# Designing a minibinder for a Rhodovulum Hint domain protein

The binder covers a surface made of loops, strand segments and a short stretch of helix on a Hedgehog/Intein (Hint) domain-containing protein from Rhodovulum. Phenylalanine, proline and methionine side chains form a nonpolar patch there, joined by a glutamine and a threonine and bordered by arginines and an aspartate. The target sequence may represent just one domain of the protein.

Target sequence: MTDPSSIRGFRDCATPPGGSRGWALPGFGPMTRITTDFGDFPAQTLRVGDRVRTRRGPFKRIAWLDRVLLDEGFLALHPEALPVLIRPSAFGAGLPARDVVVSPGQRIHGPRMQPGARPQAAGQLTSGPRIMRKPELVFTYTLFHCDELVDIHVEGLWMPIPPRAPLPSAED

Starting design, a helical minibinder of 82 residues: DRRRAFFKIFHALYRLLEQGALNPDELDFDKIRALLRAAKAEAGSKEVFRLHARFIVSRFADYMDQKTFSKLVDIIFEVEDE

Predicted starting complex, target first:
């Protein structure tokens, strides 16, 4: 069993709205395909040193990666950690082309990436019929960063991955 | 030669995975592990092994349940780390 508060080297700058302790950490479902320099691969196949496509140019190496298992007992007590399913065409025709499964804290850029527009957490997007919380008894997230803020490519969507955060008390 | 042996091993792996996609209960994980060990021995580097093992298993991702696929990925990582 993994406690989300125990995940080292990664930090989300914002808590989800709603007044409860939500799942703020970014993360990818095991079958969600992430674009690398050798093609699109399920997140669970990634390791440190793999190079992911970034929006601003060069592929960037995964510097840190972990997998967080959410077991049945944890999810029964913390349904706010359940993943978000993004069905095909949720962001317009063919975007994404496949199911995308991410944590509710994973931020996603809108498809037009308008200047000044901020990415929204997946958990804030569930008002439509194509984006929903996915019921699971057990679930694993893949979490990673590239030592710097990057936007990675996931089925045509761009998603920010924050850099390694300093220790929480030191940053405050 | 070593390249020919390497790709023959992955062809055998592909056929086992193809059969397992049709009949998941018939998937022989011990044989898959043995083939992956043989492929690693012929690969010349961990990176070449992982790339090809990942490529071939990922081609079946849409045809296997998530539990079976995750077990295959775990086996690839275990063999890589031996």
């Amino acid at each position: 069993m993994t406690d989300p508060s125990s995940i080292r080297g990664f930090r989300d700058c914002a808590t989800p709205p709603g007044g409860s302790r939500g799942w703020a950490l970014p993360g990818f479902g095991p079958m969600t395909r992430i674009t690398t320099d050798f093609g699109d691969f399920p997140a669970q196949t990634l390791r440190v040193g793999d190079r992911v496509r970034t929006r601003r140019g060069p592929f960037k190496r995964i510097a840190w990666l972990d997998r967080v298992l959410l077991d049945e007992g944890f999810l029964a007590l913390h349904p706010e950690a359940l993943p978000v399913l993004i069905r095909p065409s949720a962001f317009g025709a063919g975007l994404p082309a496949r199911d995308v499964v991410v944590s509710p804290g994973q931020r996603i850029h809108g498809p037009r990436m308008q200047p000044g527009a901020r990415p929204q957490a997946a958990g804030q997007l569930t008002s439509g019929p194509r984006i929903m919380r996915k019921p699971e008894l057990v679930f694993t997230y893949t979490l990673f960063h590239c030592d710097e803020l990057v936007d990675i490519h996931v089925e045509g969507l761009w998603m920010p991955i924050p850099p390694r955060a300093p220790l929480p008390s030191a940053e405050d | 030669d070593r390249r020919r042996a390497f790709f023959k091993i992955f062809h055998a792996l592909y056929r086992l995975l193809e059969q397992g996609a049709l009949n998941p209960d018939e998937l022989d994980f011990d044989k898959i592990r043995a083939l992956l060990r043989a492929a690693k021995a012929e690969a010349g580097s961990k990176e070449v092994f992982r790339l090809h093992a990942r490529f071939i298993v990922s081609r079946f991702a849409d045809y296997m349940d998530q539990k079976t696929f995750s077990k295959l990925v775990d086996i690839i990582f275990e063999v890589e780390d031996e």

The binder meets the target mainly through its third and fourth helices. Helix 3 lies against target F38 and F41 and offers arginines to target D50. Helix 4 runs across target M31, P42, Q44 and T45, ending in acidic residues that pair with target R47.

All structures and outcomes here are predictions from a structural model, plausible but untested by experiment. Each trial is made on the best design so far and compared with it.

## Trial 1: R54L

R54L, in binder helix 3, is predicted to be very harmful. The arginine rests against target F41 and T45, donates a hydrogen bond to the backbone of T45 and forms a salt bridge with target D50. Leucine is shorter and can make neither polar interaction, which may be why the variant has no reliable placement on the target. The starting design is kept.

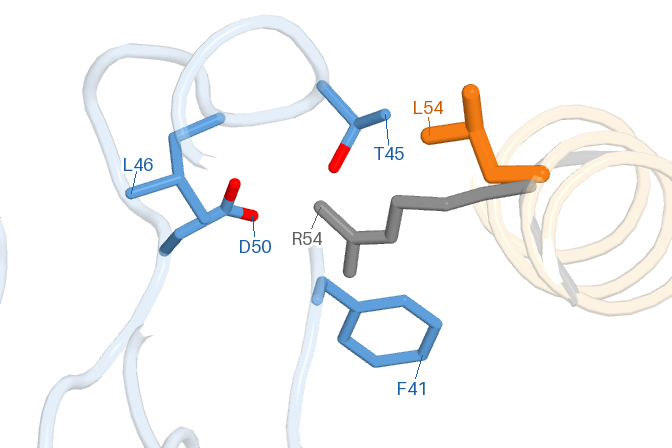
R54L laid onto the earlier design's pose near target F41, T45, L46 and D50, with the old side chain gray, the new one orange and target residues blue. In every panel, a dashed line is a polar contact in that particular model; some don't hold up in repeat predictions, and the text doesn't count them.

## Trial 2: Q66E

With Q66E in helix 4, predicted affinity rises. Glutamate has nearly the shape of glutamine but carries a negative charge, and both lie against target M31. The contacts differ elsewhere: binder D62 gains a salt bridge with target R33, while binder S58 loses its backbone hydrogen bond to that arginine. The benefit may be indirect, since the contact at position 66 does not explain it. Q66E is carried forward.

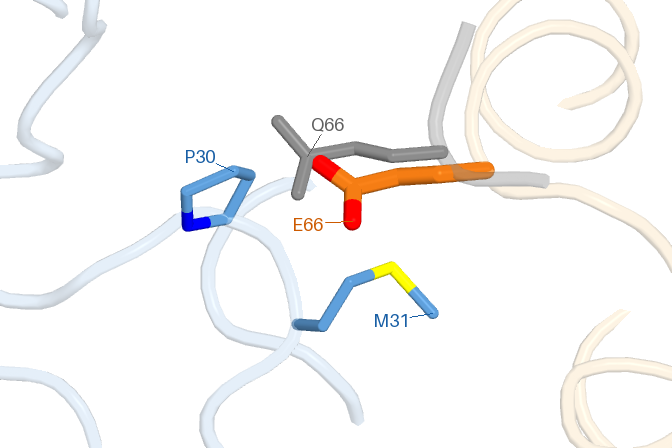
Q66E with target P30 and M31.

## Trial 3: V73T

V73T, further along helix 4, gives a much poorer predicted binder. Valine sits against target Q44 and T45, whereas the threonine variant finds no convincing position on the target. The two side chains are almost the same shape, with a hydroxyl in place of a methyl group. Although its target neighbours are polar, this position probably meets their carbon atoms, where a hydroxyl would give up water without gaining a partner. Valine stays.

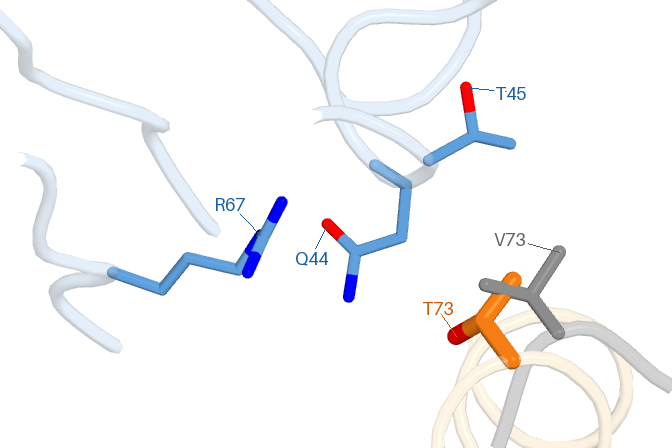
V73T with target Q44, T45 and R67.

## Trial 4: L51S

The helix 3 change L51S is computed to be strongly unfavorable. Leucine covers target F38, which the small, polar serine hardly reaches. Binder R54 also gives up its contacts with target T45 in favor of target D37 and F38, binder V57 comes against T45, and binder F55 loses target F41. Removing the leucine seems both to uncover an aromatic ring and to unsettle the neighbouring contacts. The change is dropped.

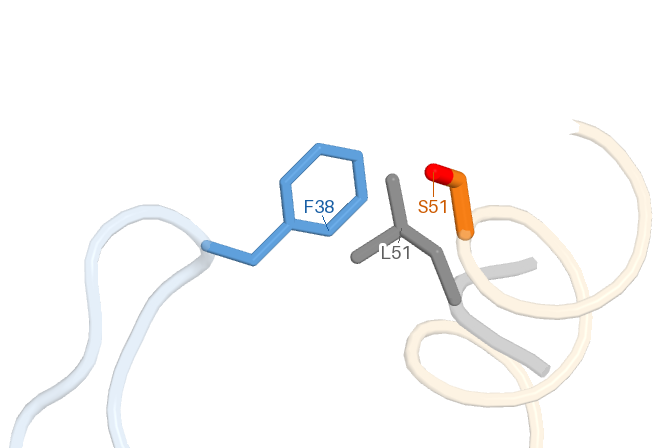
L51S beside target F38.

## Trial 5: F55Y and F69L

Predicted affinity falls sharply when F55Y in helix 3 is combined with F69L in helix 4. Binder F55 leans on target F41, and binder F69 spreads over target M31, P42, Q44 and T45. After the changes, the arrangement of the complex is uncertain. Tyrosine adds a hydroxyl near a nonpolar contact, and leucine lacks the broad face of a ring. Either could be responsible, and neither is kept.

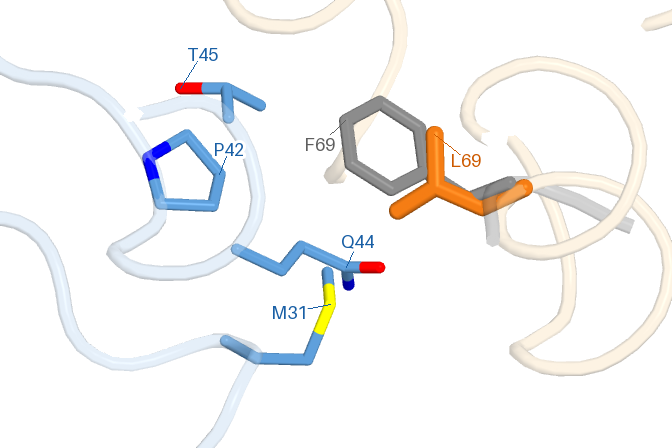
F69L laid onto the earlier design's pose, with target M31, P42, Q44 and T45.

## Trial 6: E80D

E80D, near the end of helix 4, is far inferior by the score. Glutamate lies along target R47 and forms a salt bridge with it, but the aspartate variant cannot be placed with confidence. Aspartate keeps the charge and is one methylene shorter, so reach may matter here. Its weaker tendency to form a helix could also contribute. E80 is retained.

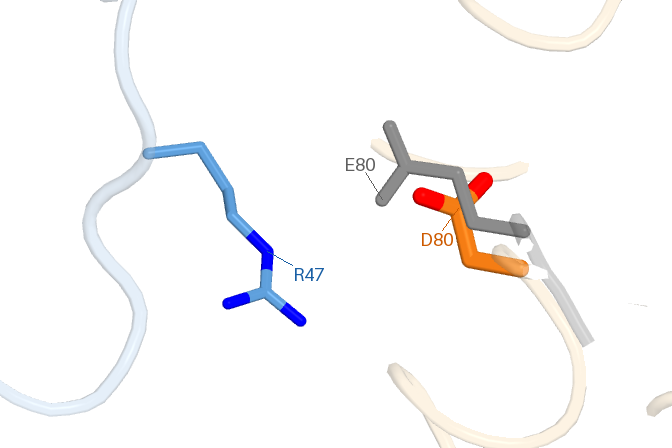
E80D beside target R47.

## Trial 7: S58P

Introducing S58P into helix 3 is predicted to be severely harmful. In the best design so far, the serine fits against target F41. With proline, no dependable binding arrangement emerges. Proline has no backbone amide hydrogen and tends to bend or break a helix, so it plausibly distorts the segment that also presents binder R54 and F55. Serine remains.

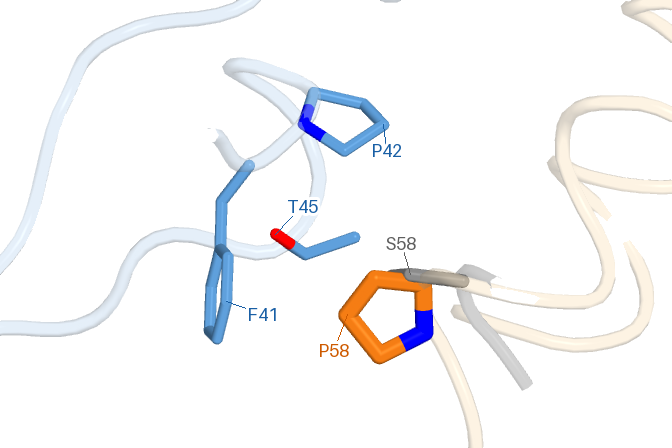
S58P with target F41, P42 and T45.

## Trial 8: L36F and F55R

Together, L36F in helix 2 and F55R in helix 3 make a far poorer predicted binder. Position 36 has no lasting contact with the target as either residue. Arginine at 55 still meets target F41, but puts a charge where an aromatic ring was.

Nearby, binder R54 loses its hydrogen bond to the target T45 backbone, and binder F69 loses target Q44. Binder S58 trades target F41 for P42 and regains its backbone hydrogen bond to target R33, while binder E66 picks up target P30. F55R is the more obvious suspect, though L36F could disturb the binder's own fold. Both are discarded.

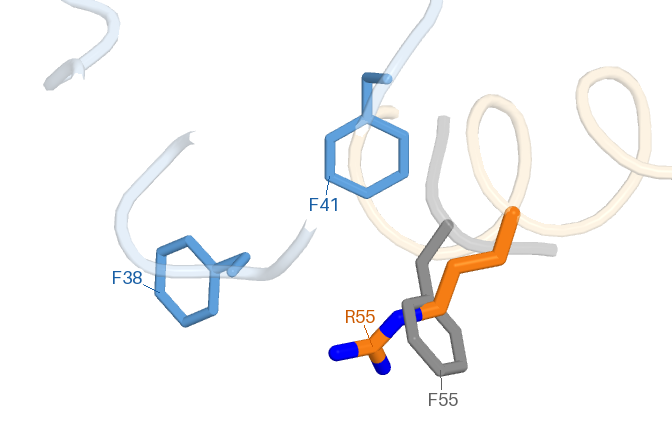
F55R with target F38 and F41.

## Trial 9: Y14R and S70I

Predicted affinity rises sharply when Y14R in helix 1 is combined with S70I in helix 4. Neither residue at position 14 makes steady contact with the target. At 70, serine's hydrogen bond to target Q44 gives way to isoleucine packing against both Q44 and target P30. Burying that surface may be worth more than a hydrogen bond that competes with water, although the trial does not separate this from an effect of Y14R.

Binder S58 gains target P42 and a backbone hydrogen bond to target R33, and binder E66 reaches P30. These gains also appear in trial 8, so they do not ensure an improvement. Binder D62 loses its salt bridge with R33. Both changes join Q66E in the best design so far.

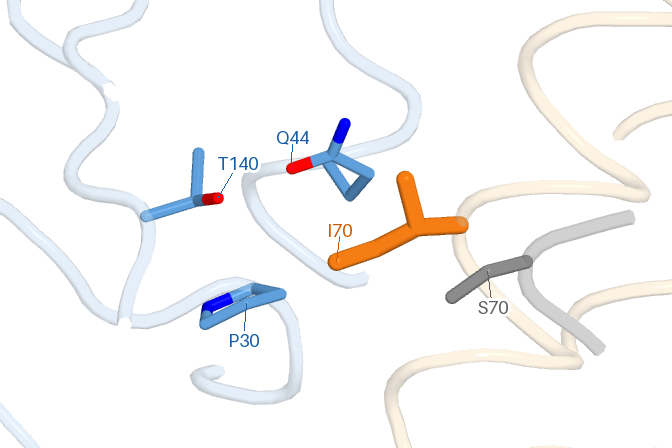
S70I with target P30, Q44 and T140.

## Trial 10: D81F

At the end of helix 4, D81F is computed to be highly unfavorable. Aspartate forms a salt bridge with target R47, while phenylalanine only grazes it. An aromatic ring can stack on an arginine, but here it appears to offer little in return for the lost charge pair and is probably left exposed to water. D81 stays.

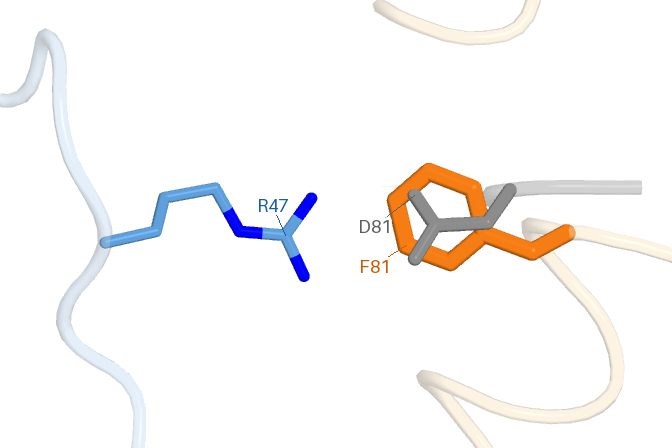
D81F beside target R47.

## Trial 11: D1S

D1S, in the loop at the binder's N-terminus, is predicted to be harmless, with no clear gain either. Neither aspartate nor serine holds a contact with the target, which fits the neutral result. The best design so far keeps D1.

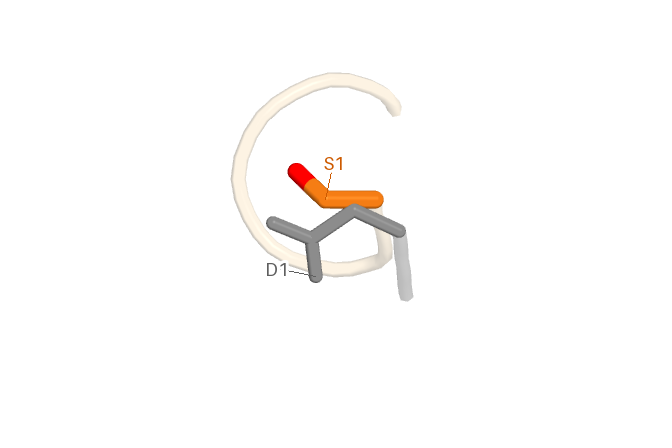
D1S, with no target residue close enough to be drawn.

## Trial 12: E66A

Predicted affinity is about unchanged by E66A in helix 4. Glutamate rests on target P30 and M31, and alanine only brushes them, so neither that packing nor the charge seems essential in this design. The salt bridge between binder D62 and target R33 that accompanies Q66E in trial 2 is already gone, and the value of glutamate may depend on the surrounding sequence. E66A is not adopted.

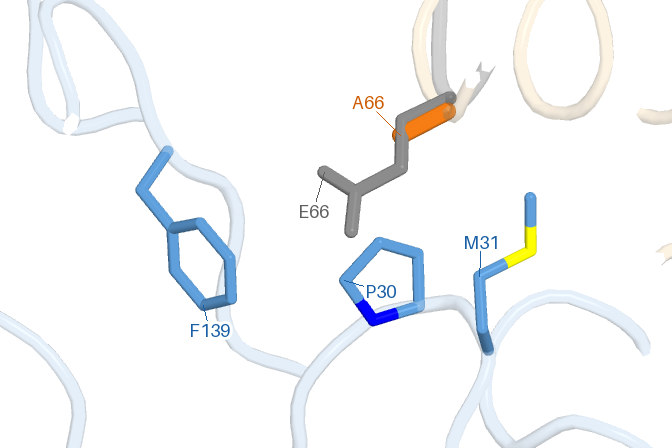
E66A with target P30, M31 and F139.

## Trial 13: F55L and F69Y

The variant with F55L in helix 3 and F69Y in helix 4 is greatly inferior by the score. Leucine at 55 still touches target F41, though without an aromatic face. Tyrosine at 69 keeps target M31 and P42 but loses target Q44 and T45, suggesting that the ring shifts to accommodate its hydroxyl. The cost cannot be assigned to one change, and both phenylalanines are retained.

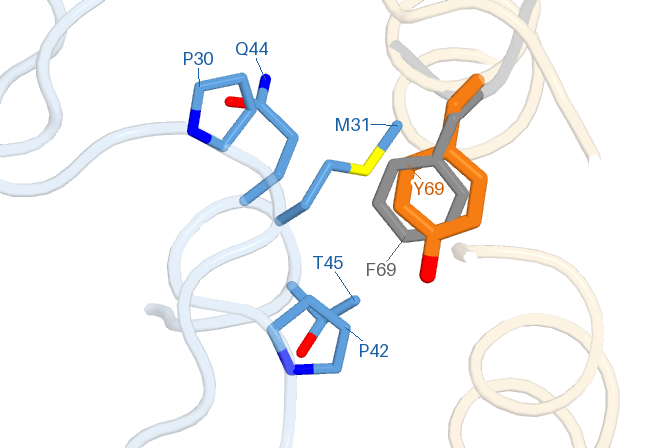
F69Y with target P30, M31, P42, Q44 and T45.

## Trial 14: L51F and I70A

Pairing L51F in helix 3 with I70A in helix 4 is predicted to be very harmful. Phenylalanine at 51 keeps target F38 and also reaches target F41. Alanine at 70 loses target P30 and scarcely meets target Q44. Lost packing at 70 would agree with trial 9, but the larger ring at 51 may also fit poorly despite its added contact. Neither change is carried forward.

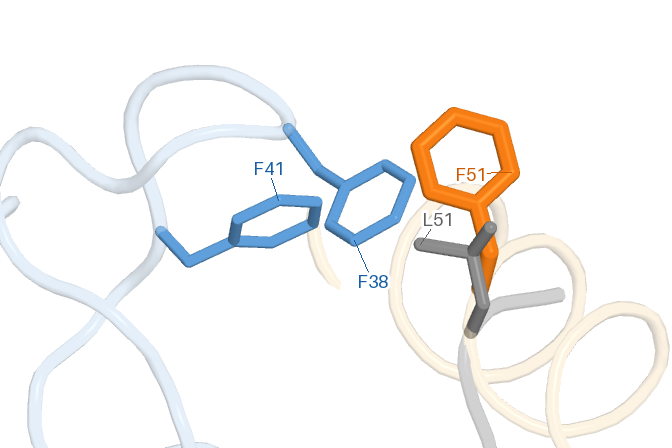
L51F with target F38 and F41.

## Trial 15: R54L

R54L, now made in the design carrying Y14R, Q66E and S70I, again yields a much poorer predicted binder. Here the arginine lies against target F41 and T45 and pairs with target D50, without the backbone hydrogen bond seen in trial 1. Leucine still leaves the binder's placement uncertain. This points to the salt bridge and the long side chain as the likely contributions of R54, which is kept.

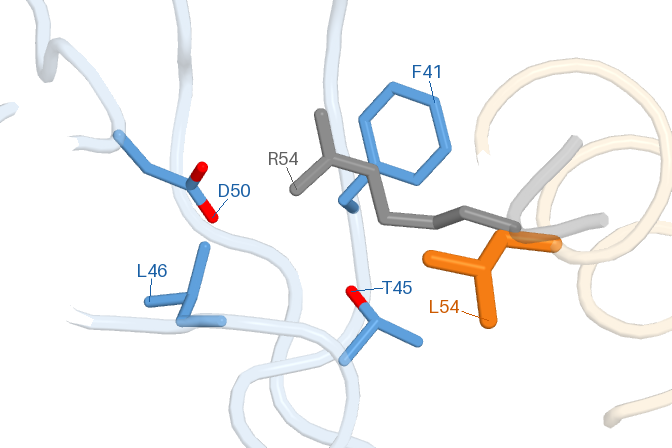
R54L with target F41, T45, L46 and D50.

## The resulting design

The best design overall comes from trial 9 and carries Y14R, Q66E and S70I. It is a far better predicted binder than the starting design, and its interface is modelled with confidence.

Final sequence: DRRRAFFKIFHALRRLLEQGALNPDELDFDKIRALLRAAKAEAGSKEVFRLHARFIVSRFADYMDEKTFIKLVDIIFEVEDE

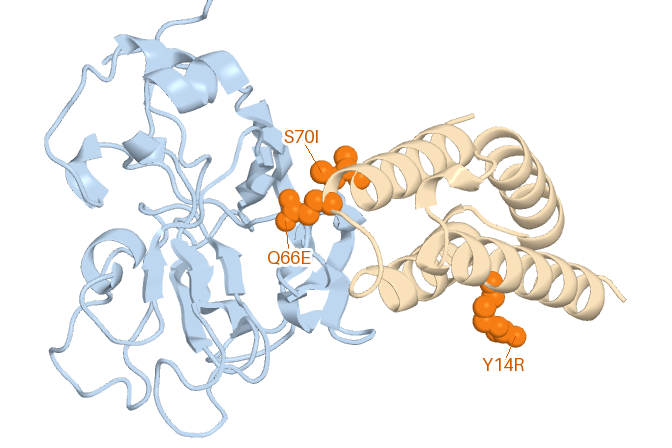
The whole final complex, with the target pale blue, the binder pale orange and the side chains that differ from the start as orange spheres.

## What this target wants from a binder

On binder helix 3, the predictions favor arginine at 54, lying across target F41 and T45 and pairing with target D50. They also favor leucine at 51 against target F38 and, judging from paired changes, phenylalanine at 55 against F41. Binder R50 also pairs with D50, and D62 in the following loop pairs with target R98, but neither position is tested.

On helix 4, the predictions favor nonpolar side chains over target P30, M31, P42, Q44 and T45: phenylalanine at 69, isoleucine at 70 and valine at 73. Of these, only 73 is varied alone, and the gain with isoleucine comes together with Y14R. At the end of the helix, glutamate at 80 and aspartate at 81 suit target R47. Binder positions 1 and 66 appear more forgiving.

The predictions argue against serine or threonine at the nonpolar contacts, hydrophobic replacements for the charged residues at 54 and 81, and proline at 58. Even conservative changes such as V73T and E80D are computed to be very costly, so length and polarity both deserve care on this surface.